# Mutational analysis of a minibinder against Early nodulin-like protein 14

The target was the phytocyanin domain of Early nodulin-like protein 14 from Arabidopsis thaliana.

Target sequence: NEVTVGGKSGDWKIPPSSSYSFTEWAQKARFKVGDFIVFRYESGKDSVLEVTKEAYNSCNTTNPLANYTDGETKVKLDRSGPFYFISGANGHCEKGQKLSLVVIS

Starting minibinder sequence: MIELIKEIFRKLFLKYSGKVNEDQVDFAAELIMEGKYSDAAAYFVHFAKEDDSKDREFLADLKRIKKEMEGKNEKLAEALKYMIGYLESIIASQ

Predicted structure:
């Protein structure tokens, strides 16, 4: 199963207001091991970083678990438990371009 | 039995995240009823804790509730064991 971040027309970008949260959007989905999460953005202008919880909370982009720049990133959720993603674009994570989710076995 | 589980989750969500999302309460309780305690623990703790500074208070509440539920609601008591373990591992990694 594939779930596109932000829904059918959604892009991975700085949210339109401080009240919007990708994490709250993700709560409507039920993620199971083997699912894919899909990020859509302009290659060269943005990125997807998979990070630790600590890096997620601090928006630390310097040592990610994975770094994707291809513009349509499909990440296989290959283990249960929490996953954390932030934008690697300067200042974007601090402006709310971040996502946490929990994968169920 | 599931309603007691949901009521306790509502109280904990409210205390530790400041809000209650009924879909999250329902899903966490369903996982417990299915015996998926590790999944329930990860799901619940991930969404219930807003502030790491309250982790020790959260742990104390979980331990107290677990003792109260032993002999009354064994599925909830078992789930709380997993939640306690999950939270203890988070605290130990600080």
């Amino acid at each position: 199963n594939e779930v596109t971040v932000g829904g059918k027309s959604g892009d991975w970008k700085i949210p339109p207001s401080s009240s919007y949260s990708f994490t709250e959007w993700a709560q409507k989905a039920r993620f199971k091991v083997g699912d894919f999460i899909v990020f859509r953005y302009e290659s060269g202008k943005d990125s997807v970083l998979e990070v630790t919880k600590e890096a997620y909370n601090s928006c630390n982009t310097t040592n990610p678990l994975a770094n994707y720049t291809d513009g349509e990133t499909k990440v296989k959720l290959d283990r249960s438990g929490p996953f954390y993603f932030i934008s690697g674009a300067n200042g974007h994570c601090e402006k709310g371009q971040k996502l946490s989710l929990v994968v169920i076995s | 039995m599931i309603e007691l589980i949901k009521e306790i989750f509502r109280k904990l969500f409210l205390k530790y995240s400041g809000k209650v999302n009924e879909d999250q309460v329902d899903f966490a309780a369903e996982l417990i009823m299915e015996g998926k305690y590790s999944d329930a623990a990860a799901y619940f703790v991930h969404f219930a804790k807003e502030d790491d500074s309250k982790d020790r208070e959260f742990l104390a509440d979980l331990k107290r509730i677990k003792k109260e539920m032993e002999g009354k609601n064994e599925k909830l008591a078992e789930a709380l064991k997993y939640m306690i373990g999950y939270l203890e591992s988070i605290i130990a990694s600080q």

All structures and effects on binding described here were computed rather than measured.

## Helix 3 and the target's strands

The first variant, binder His46 to Tyr, was predicted to diminish binding relative to the starting design, which served as the initial baseline. From helix 3, the histidine had rested against target Tyr84 and Val102 and hydrogen-bonded to target Ser100. The tyrosine variant could not be placed reliably on the target, suggesting that the longer side chain did not reproduce this combination of packing and polar contact.

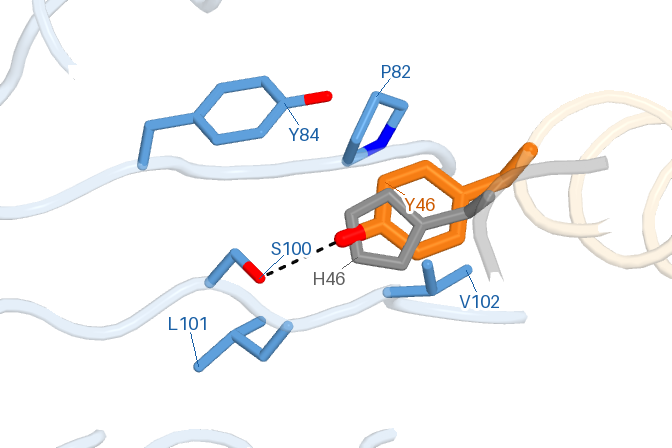
Binder His46 to Tyr near target Tyr84, Ser100 and Val102, with the old side chain in gray, the new one in orange and target residues in blue. These views use one predicted model apiece and draw its polar contacts as dashes; the text follows the consensus of the predictions, so the two can differ.

Predicted affinity also fell when binder His46 to Phe was paired with Ile65 to Val. Ile65, in helix 4, had made no persistent target contact, so the likelier cause was the phenyl ring, which cannot hydrogen-bond to target Ser100. The modelled complex was too uncertain to confirm this.

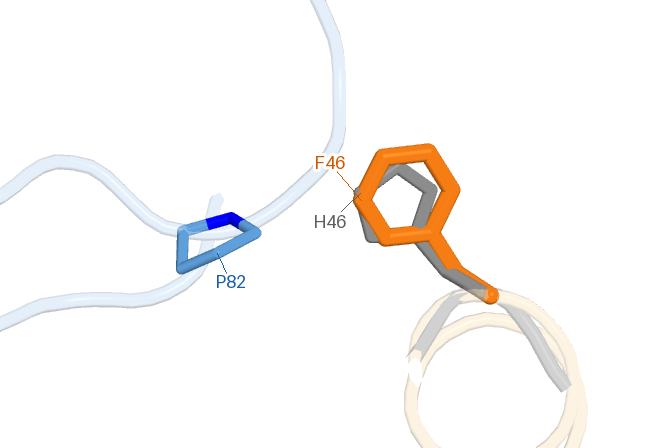
Binder His46 to Phe near target Pro82, with the old binder superimposed on the new pose.

Mutating binder Tyr43, His46 and Tyr86 each to Leu was computed to be unfavorable. Tyr43 had shared target Val102 with His46, while Tyr86, in helix 5, had only grazed target Pro82. No dependable binding mode emerged, perhaps because leucine supplies neither the flat faces nor the polar groups of these rings.

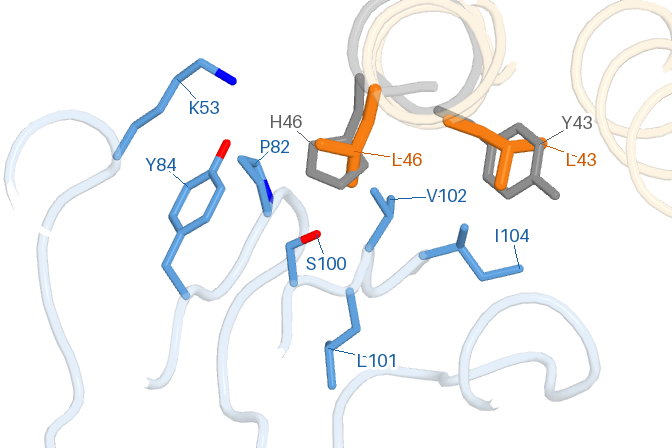
Binder His46 to Leu and Tyr43 to Leu, with target Tyr84, Ser100, Val102 and Ile104.

Binder Glu78 to Lys left predicted affinity essentially unchanged and was not retained. Neither side chain engaged the target steadily from this helix 5 position, which probably explained why a charge reversal was tolerated.

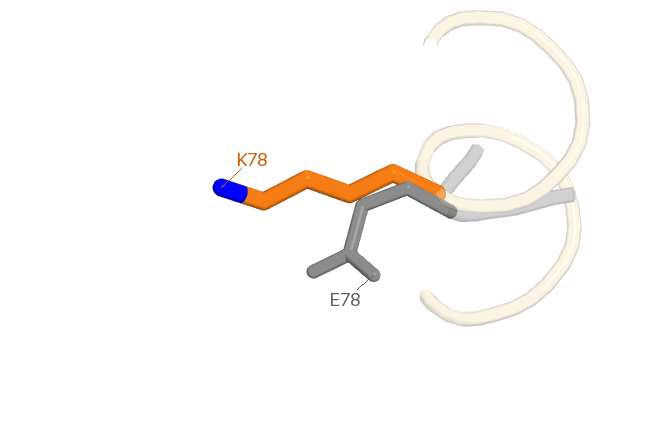
Binder Glu78 to Lys, with no target residue close enough to be drawn.

A variant combining binder His46 to Leu, Lys49 to Glu and Tyr86 to Asp was predicted to diminish binding. The loop residue Lys49 had lain near the like charge of target Lys53, so a glutamate might in principle have helped. The binder's placement became uncertain, however, and any such benefit was plausibly outweighed by removing the histidine from target Tyr84, Ser100 and Val102.

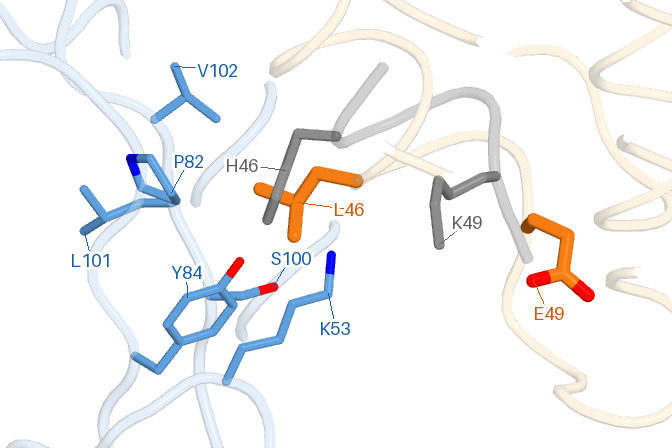
Binder His46 to Leu and Lys49 to Glu, with target Lys53, Tyr84, Ser100 and Val102.

## The target's C-terminal edge

With binder Asp39 to Thr and Ala42 to Tyr, both in helix 3, predicted affinity fell. Asp39 had lain against target Ile104 and hydrogen-bonded to the backbone and side chain of target Ser105, whereas Ala42 had just brushed target Val102. Loss of the carboxylate or crowding by tyrosine could each have accounted for the poorly defined complex.

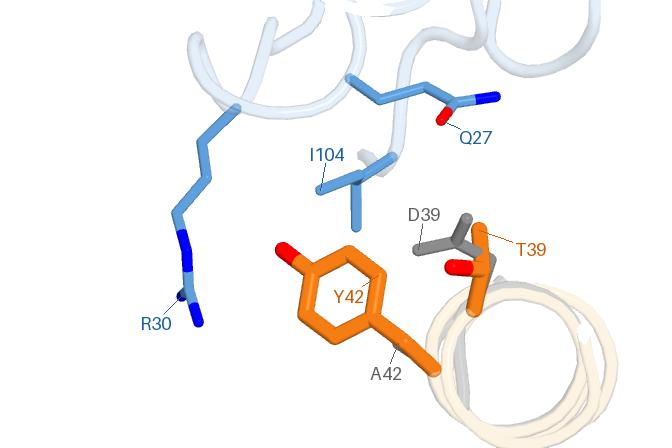
Binder Asp39 to Thr and Ala42 to Tyr, with target Gln27, Arg30 and Ile104 and the old binder overlaid on the new pose.

The combination of binder Asp39 to Phe, Tyr43 to Trp and Phe47 to Thr was computed to be unfavorable. The original residues had formed a stripe along helix 3, running from target Ser105 and Ile104 across Val102 to Gln27. Altering their size and polarity together left no credible docking arrangement, and their separate effects could not be distinguished.

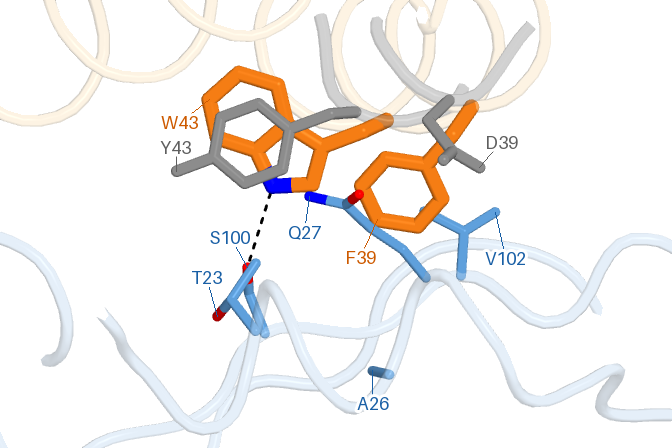
Binder Asp39 to Phe and Tyr43 to Trp, with target Thr23, Gln27 and Val102 and the old binder aligned to the new pose.

## Helix 1 and the central contacts

Binder Leu4 to Glu was predicted to boost binding, and this variant became the baseline. Neither residue made lasting contact with the target from helix 1, and binder Phe47 lost its packing against target Gln27. The contacts therefore did not explain the gain.

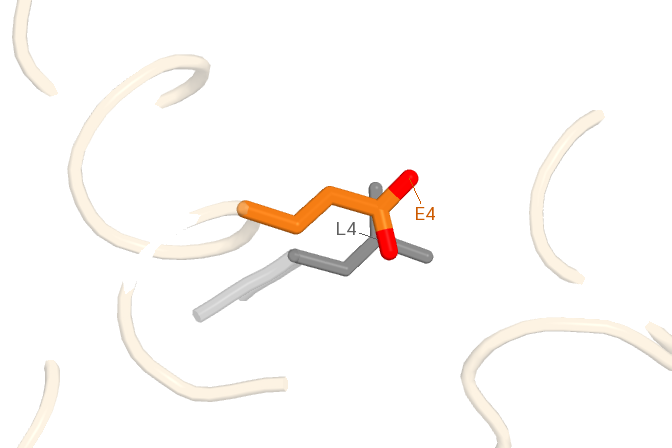
Binder Leu4 to Glu, with no target residue within drawing distance.

On this background, binder Ser38 to Gly, His46 to Arg and Tyr86 to His made predicted affinity fall sharply. Only His46 had been substantially engaged, hydrogen-bonding in this baseline to target Tyr84 as well as Ser100. The variant had no reliable bound geometry. A long, charged arginine probably substituted poorly for the compact ring, and glycine may also have loosened helix 3.

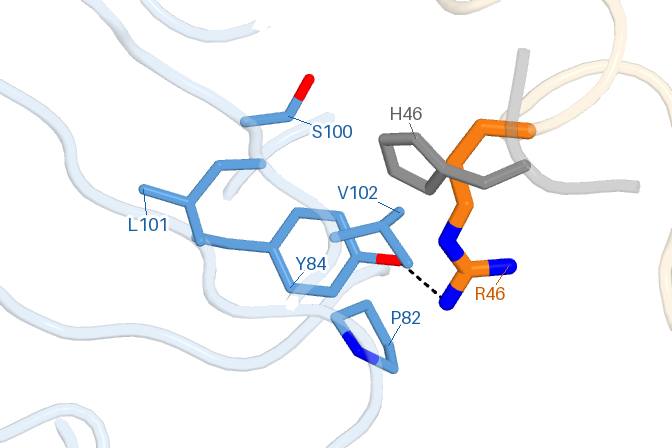
Binder His46 to Arg beside target Tyr84, Ser100 and Val102.

## The target's helix and the region following binder helix 3

With binder Gln24 to Ser, Lys49 to Leu and Glu50 to Gln, predicted affinity rose, and all three were carried forward. In helix 2, Gln24 had simply packed against target Gln27, whereas serine added a hydrogen bond. Leu49 and Gln50 formed no lasting interactions with the target, but the leucine removed a positive charge from the vicinity of target Lys53.

Elsewhere, binder Asn21 gained packing against target Gln27, binder Tyr43 hydrogen-bonded to that residue's backbone, and the backbone of binder Asp23 bonded to target Arg30. A salt bridge from binder Glu30 to target Arg30 was lost. A closer fit around Gln27 and reduced repulsion were both plausible contributors, although no mutation was tested alone.

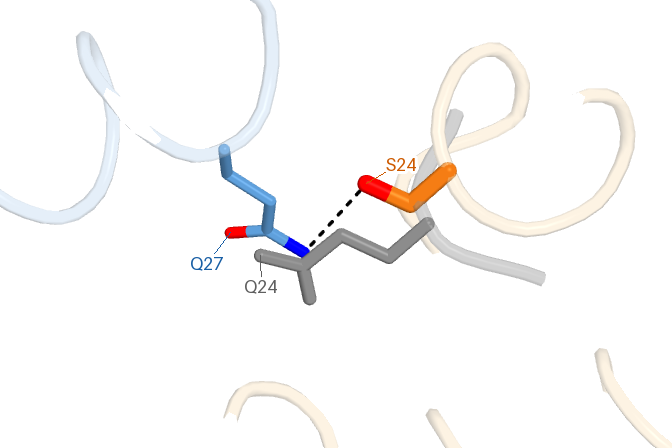
Binder Gln24 to Ser beside target Gln27.

A further mutation in the loop after helix 3, binder Gln50 to Met, was computed to be favorable and entered the baseline. Like glutamine, methionine had no consistent partner on the target. Target Arg30 regained its salt bridge with binder Glu30 and lost its bond to the backbone of binder Asp23, so the benefit may have been indirect.

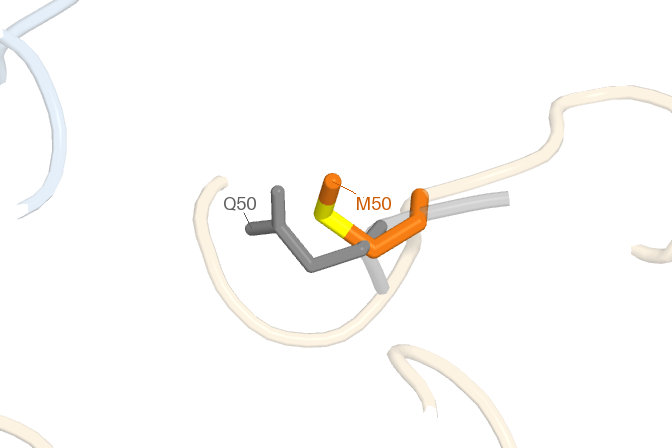
Binder Gln50 to Met, with no target residue near enough to appear.

Binder Arg56 to Tyr, in helix 4, was computed to be roughly neutral, and the baseline was kept. Neither residue held a contact with the target. Binder Met50 now settled against target Thr23 and the target's own Tyr56, but this extra packing brought no evident advantage.

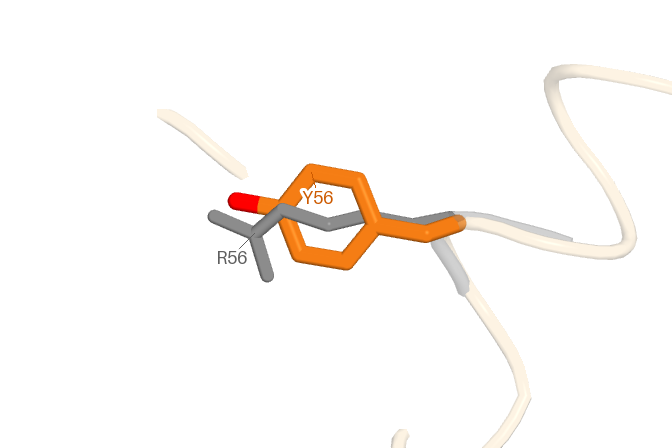
Binder Arg56 to Tyr, with no target residue in drawing range.

## The target-facing side of helix 3

Together, binder Asp39 to Ser, His46 to Met and Asp52 to Glu were predicted to diminish binding greatly. Each original residue had made polar contacts: Asp39 with target Ser105, His46 with target Tyr84 and Ser100, and Asp52 in a salt bridge with target Lys53. The complex could no longer be modelled with confidence. Since glutamate preserved the charge at position 52, the other mutations seemed the likelier causes.

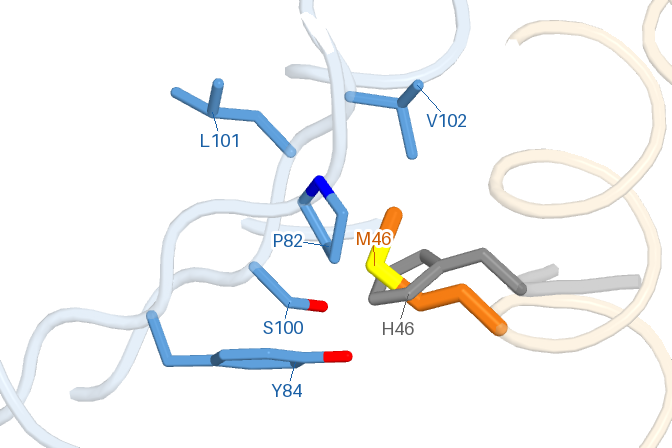
Binder His46 to Met with target Tyr84, Ser100 and Val102.

The variant carrying binder Ser24 to Lys, Phe47 to Tyr and Lys54 to Gln was computed to be strongly unfavorable. Lys24 bonded to the backbone of target Gln27 and Ala29, replacing serine's bond to the Gln27 side chain. Phe47 had packed against target Thr23, Gln27 and Val102; tyrosine lost Thr23 but hydrogen-bonded to the Val102 backbone. Binder position 54 remained unengaged.

Binder Asp23 also replaced Glu30 as the salt-bridge partner of target Arg30, and binder His46 gained contacts with target Ser100 and Leu101. However, binder Asn21 and Tyr43 lost their packing against target Gln27 and Val102, respectively. The new polar bonds apparently failed to compensate for the disturbed fit.

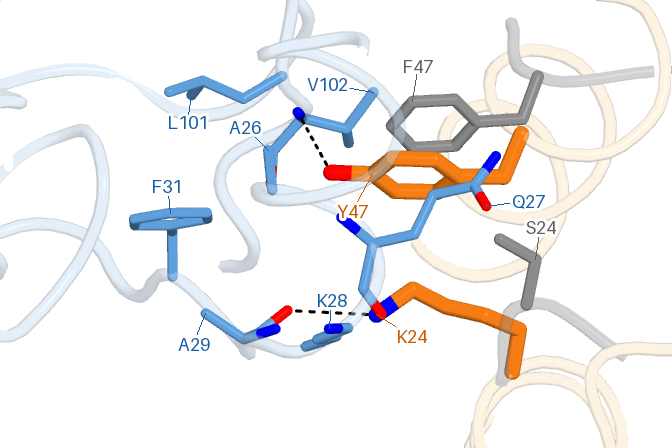
Binder Phe47 to Tyr and Ser24 to Lys, with target Gln27, Ala29 and Val102.

Changing binder Phe27, Asp39 and Tyr86 each to Trp was predicted to diminish binding severely. Phe27, in helix 2, had leaned on target Arg30 and Ile104, Asp39 had bonded to target Ser105, and Tyr86 had hardly reached target Pro82. No trustworthy complex resulted, possibly because the bulky indoles crowded Ile104 and could not replace the carboxylate.

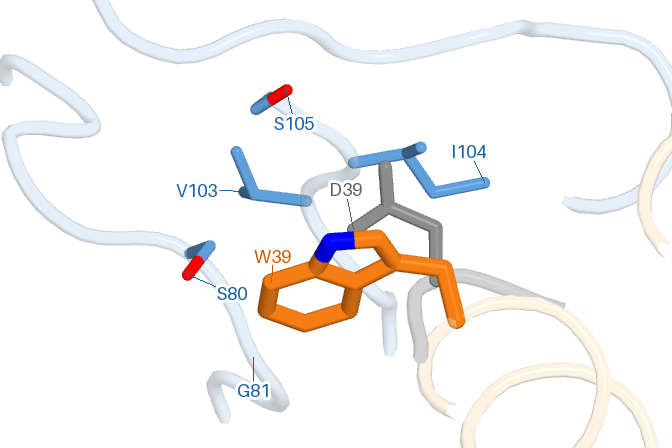
Binder Asp39 to Trp beside target Ser80, Ile104 and Ser105.

When binder Phe47 to Tyr was paired with Ala42 to Gly, predicted affinity fell steeply. Tyrosine kept the packing partners of phenylalanine and bonded to the backbone of target Val102, a residue that glycine, like alanine, scarcely reached. Binder Asp23 and Ser24 gained contacts with target Arg30 and Gln27, respectively, while binder Leu31 parted from target Ile104. These changes did not readily explain so large a fall. The cost of burying a hydroxyl would fit both Tyr47 variants, although glycine may also have destabilized the helix.

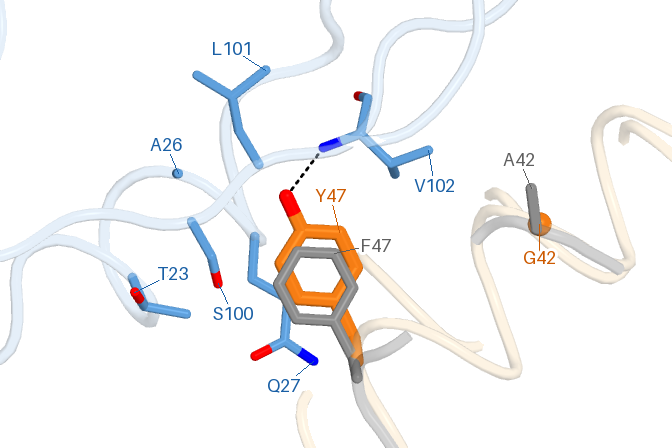
Binder Phe47 to Tyr and Ala42 to Gly, with target Thr23, Gln27 and Val102.

## Helix 3 and its neighboring helices

Binder Leu14 to Lys with Ile90 to Glu was predicted to boost binding slightly, and both joined the baseline. Position 14, in helix 1, remained without a regular target partner, and position 90, in helix 5, only skimmed target Lys53 before and after. The contacts offered no clear explanation, although glutamate may have weakly attracted that lysine.

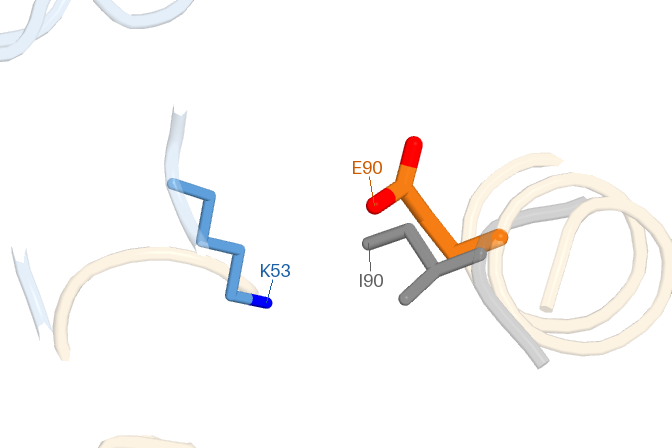
Binder Ile90 to Glu near target Lys53.

Binder Asp23 to Thr with Phe47 to His was computed to be highly unfavorable. Asp23, in helix 2, had rested on target Lys28, which threonine only grazed. His47 hydrogen-bonded to target Gln27 but gave up target Thr23 and Val102. Binder Ser24 lost its bond to Gln27, while binder Asp52 gained one to target Asn57. The smaller, polar ring probably covered this patch less well.

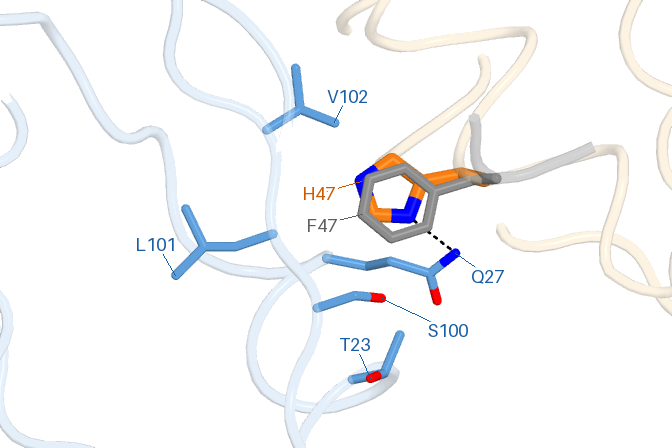
Binder Phe47 to His with target Thr23, Gln27 and Val102.

With binder Leu31 to Phe and Asp39 to Phe, predicted affinity fell markedly. Both original residues had met target Ile104, from helices 2 and 3 respectively, and Asp39 had also bonded to target Ser105. The bound position became ill defined, plausibly through crowding and the loss of those hydrogen bonds.

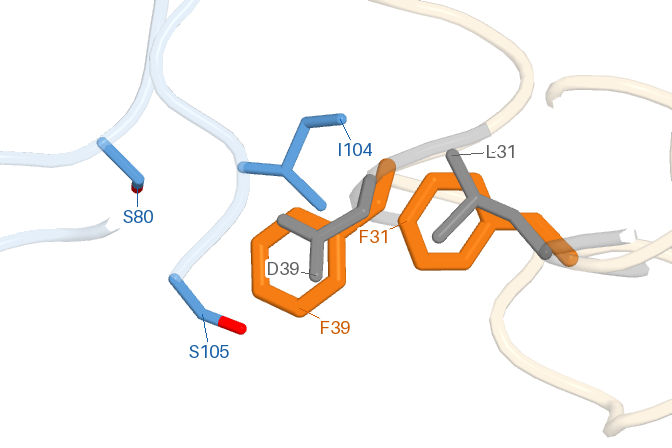
Binder Asp39 to Phe and Leu31 to Phe, with target Ser80, Ile104 and Ser105.

## The complete interface

The best design carried Leu4 to Glu, Leu14 to Lys, Gln24 to Ser, Lys49 to Leu, Glu50 to Met (by way of Gln) and Ile90 to Glu. Its interface was confidently modelled, and it was predicted to bind far better than the starting design.

Final minibinder sequence: MIEEIKEIFRKLFKKYSGKVNEDSVDFAAELIMEGKYSDAAAYFVHFALMDDSKDREFLADLKRIKKEMEGKNEKLAEALKYMIGYLESEIASQ

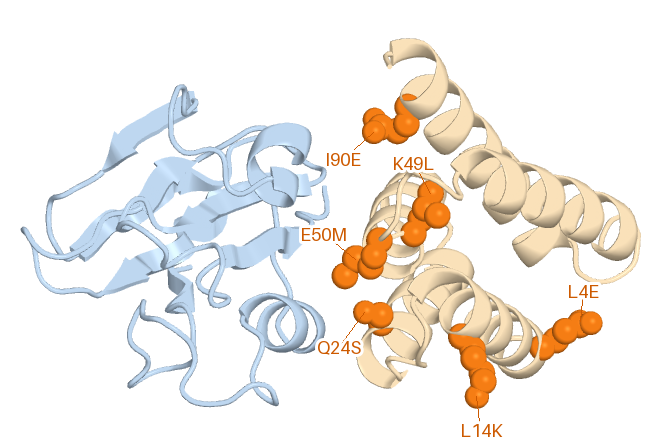
The final complex, with the target in pale blue, the binder in pale orange and side chains that differ from the start as orange spheres.

The predictions favored an interface carried by binder helix 3: a short carboxylate at position 39 for target Ser105, tyrosine at 43 over target Val102 and Ile104, histidine at 46 for target Tyr84 and Ser100, and nonpolar phenylalanine at 47 across target Thr23, Gln27 and Val102. Every variant altering these residues fared worse, although only His46 to Tyr was tested alone.

Around this core, the favored binder offered target Gln27 a small hydrogen-bonding residue at position 24, kept hydrophobic residues at 27 and 31 against target Ile104, and paired its Lys19 and Glu30 with target Glu24 and Arg30. It also had uncharged residues at 49 and 50, with methionine preferred to glutamine at 50. The predictions argued against replacing His46, adding bulk around target Ile104, or placing polar groups at binder position 47, even when they formed new hydrogen bonds.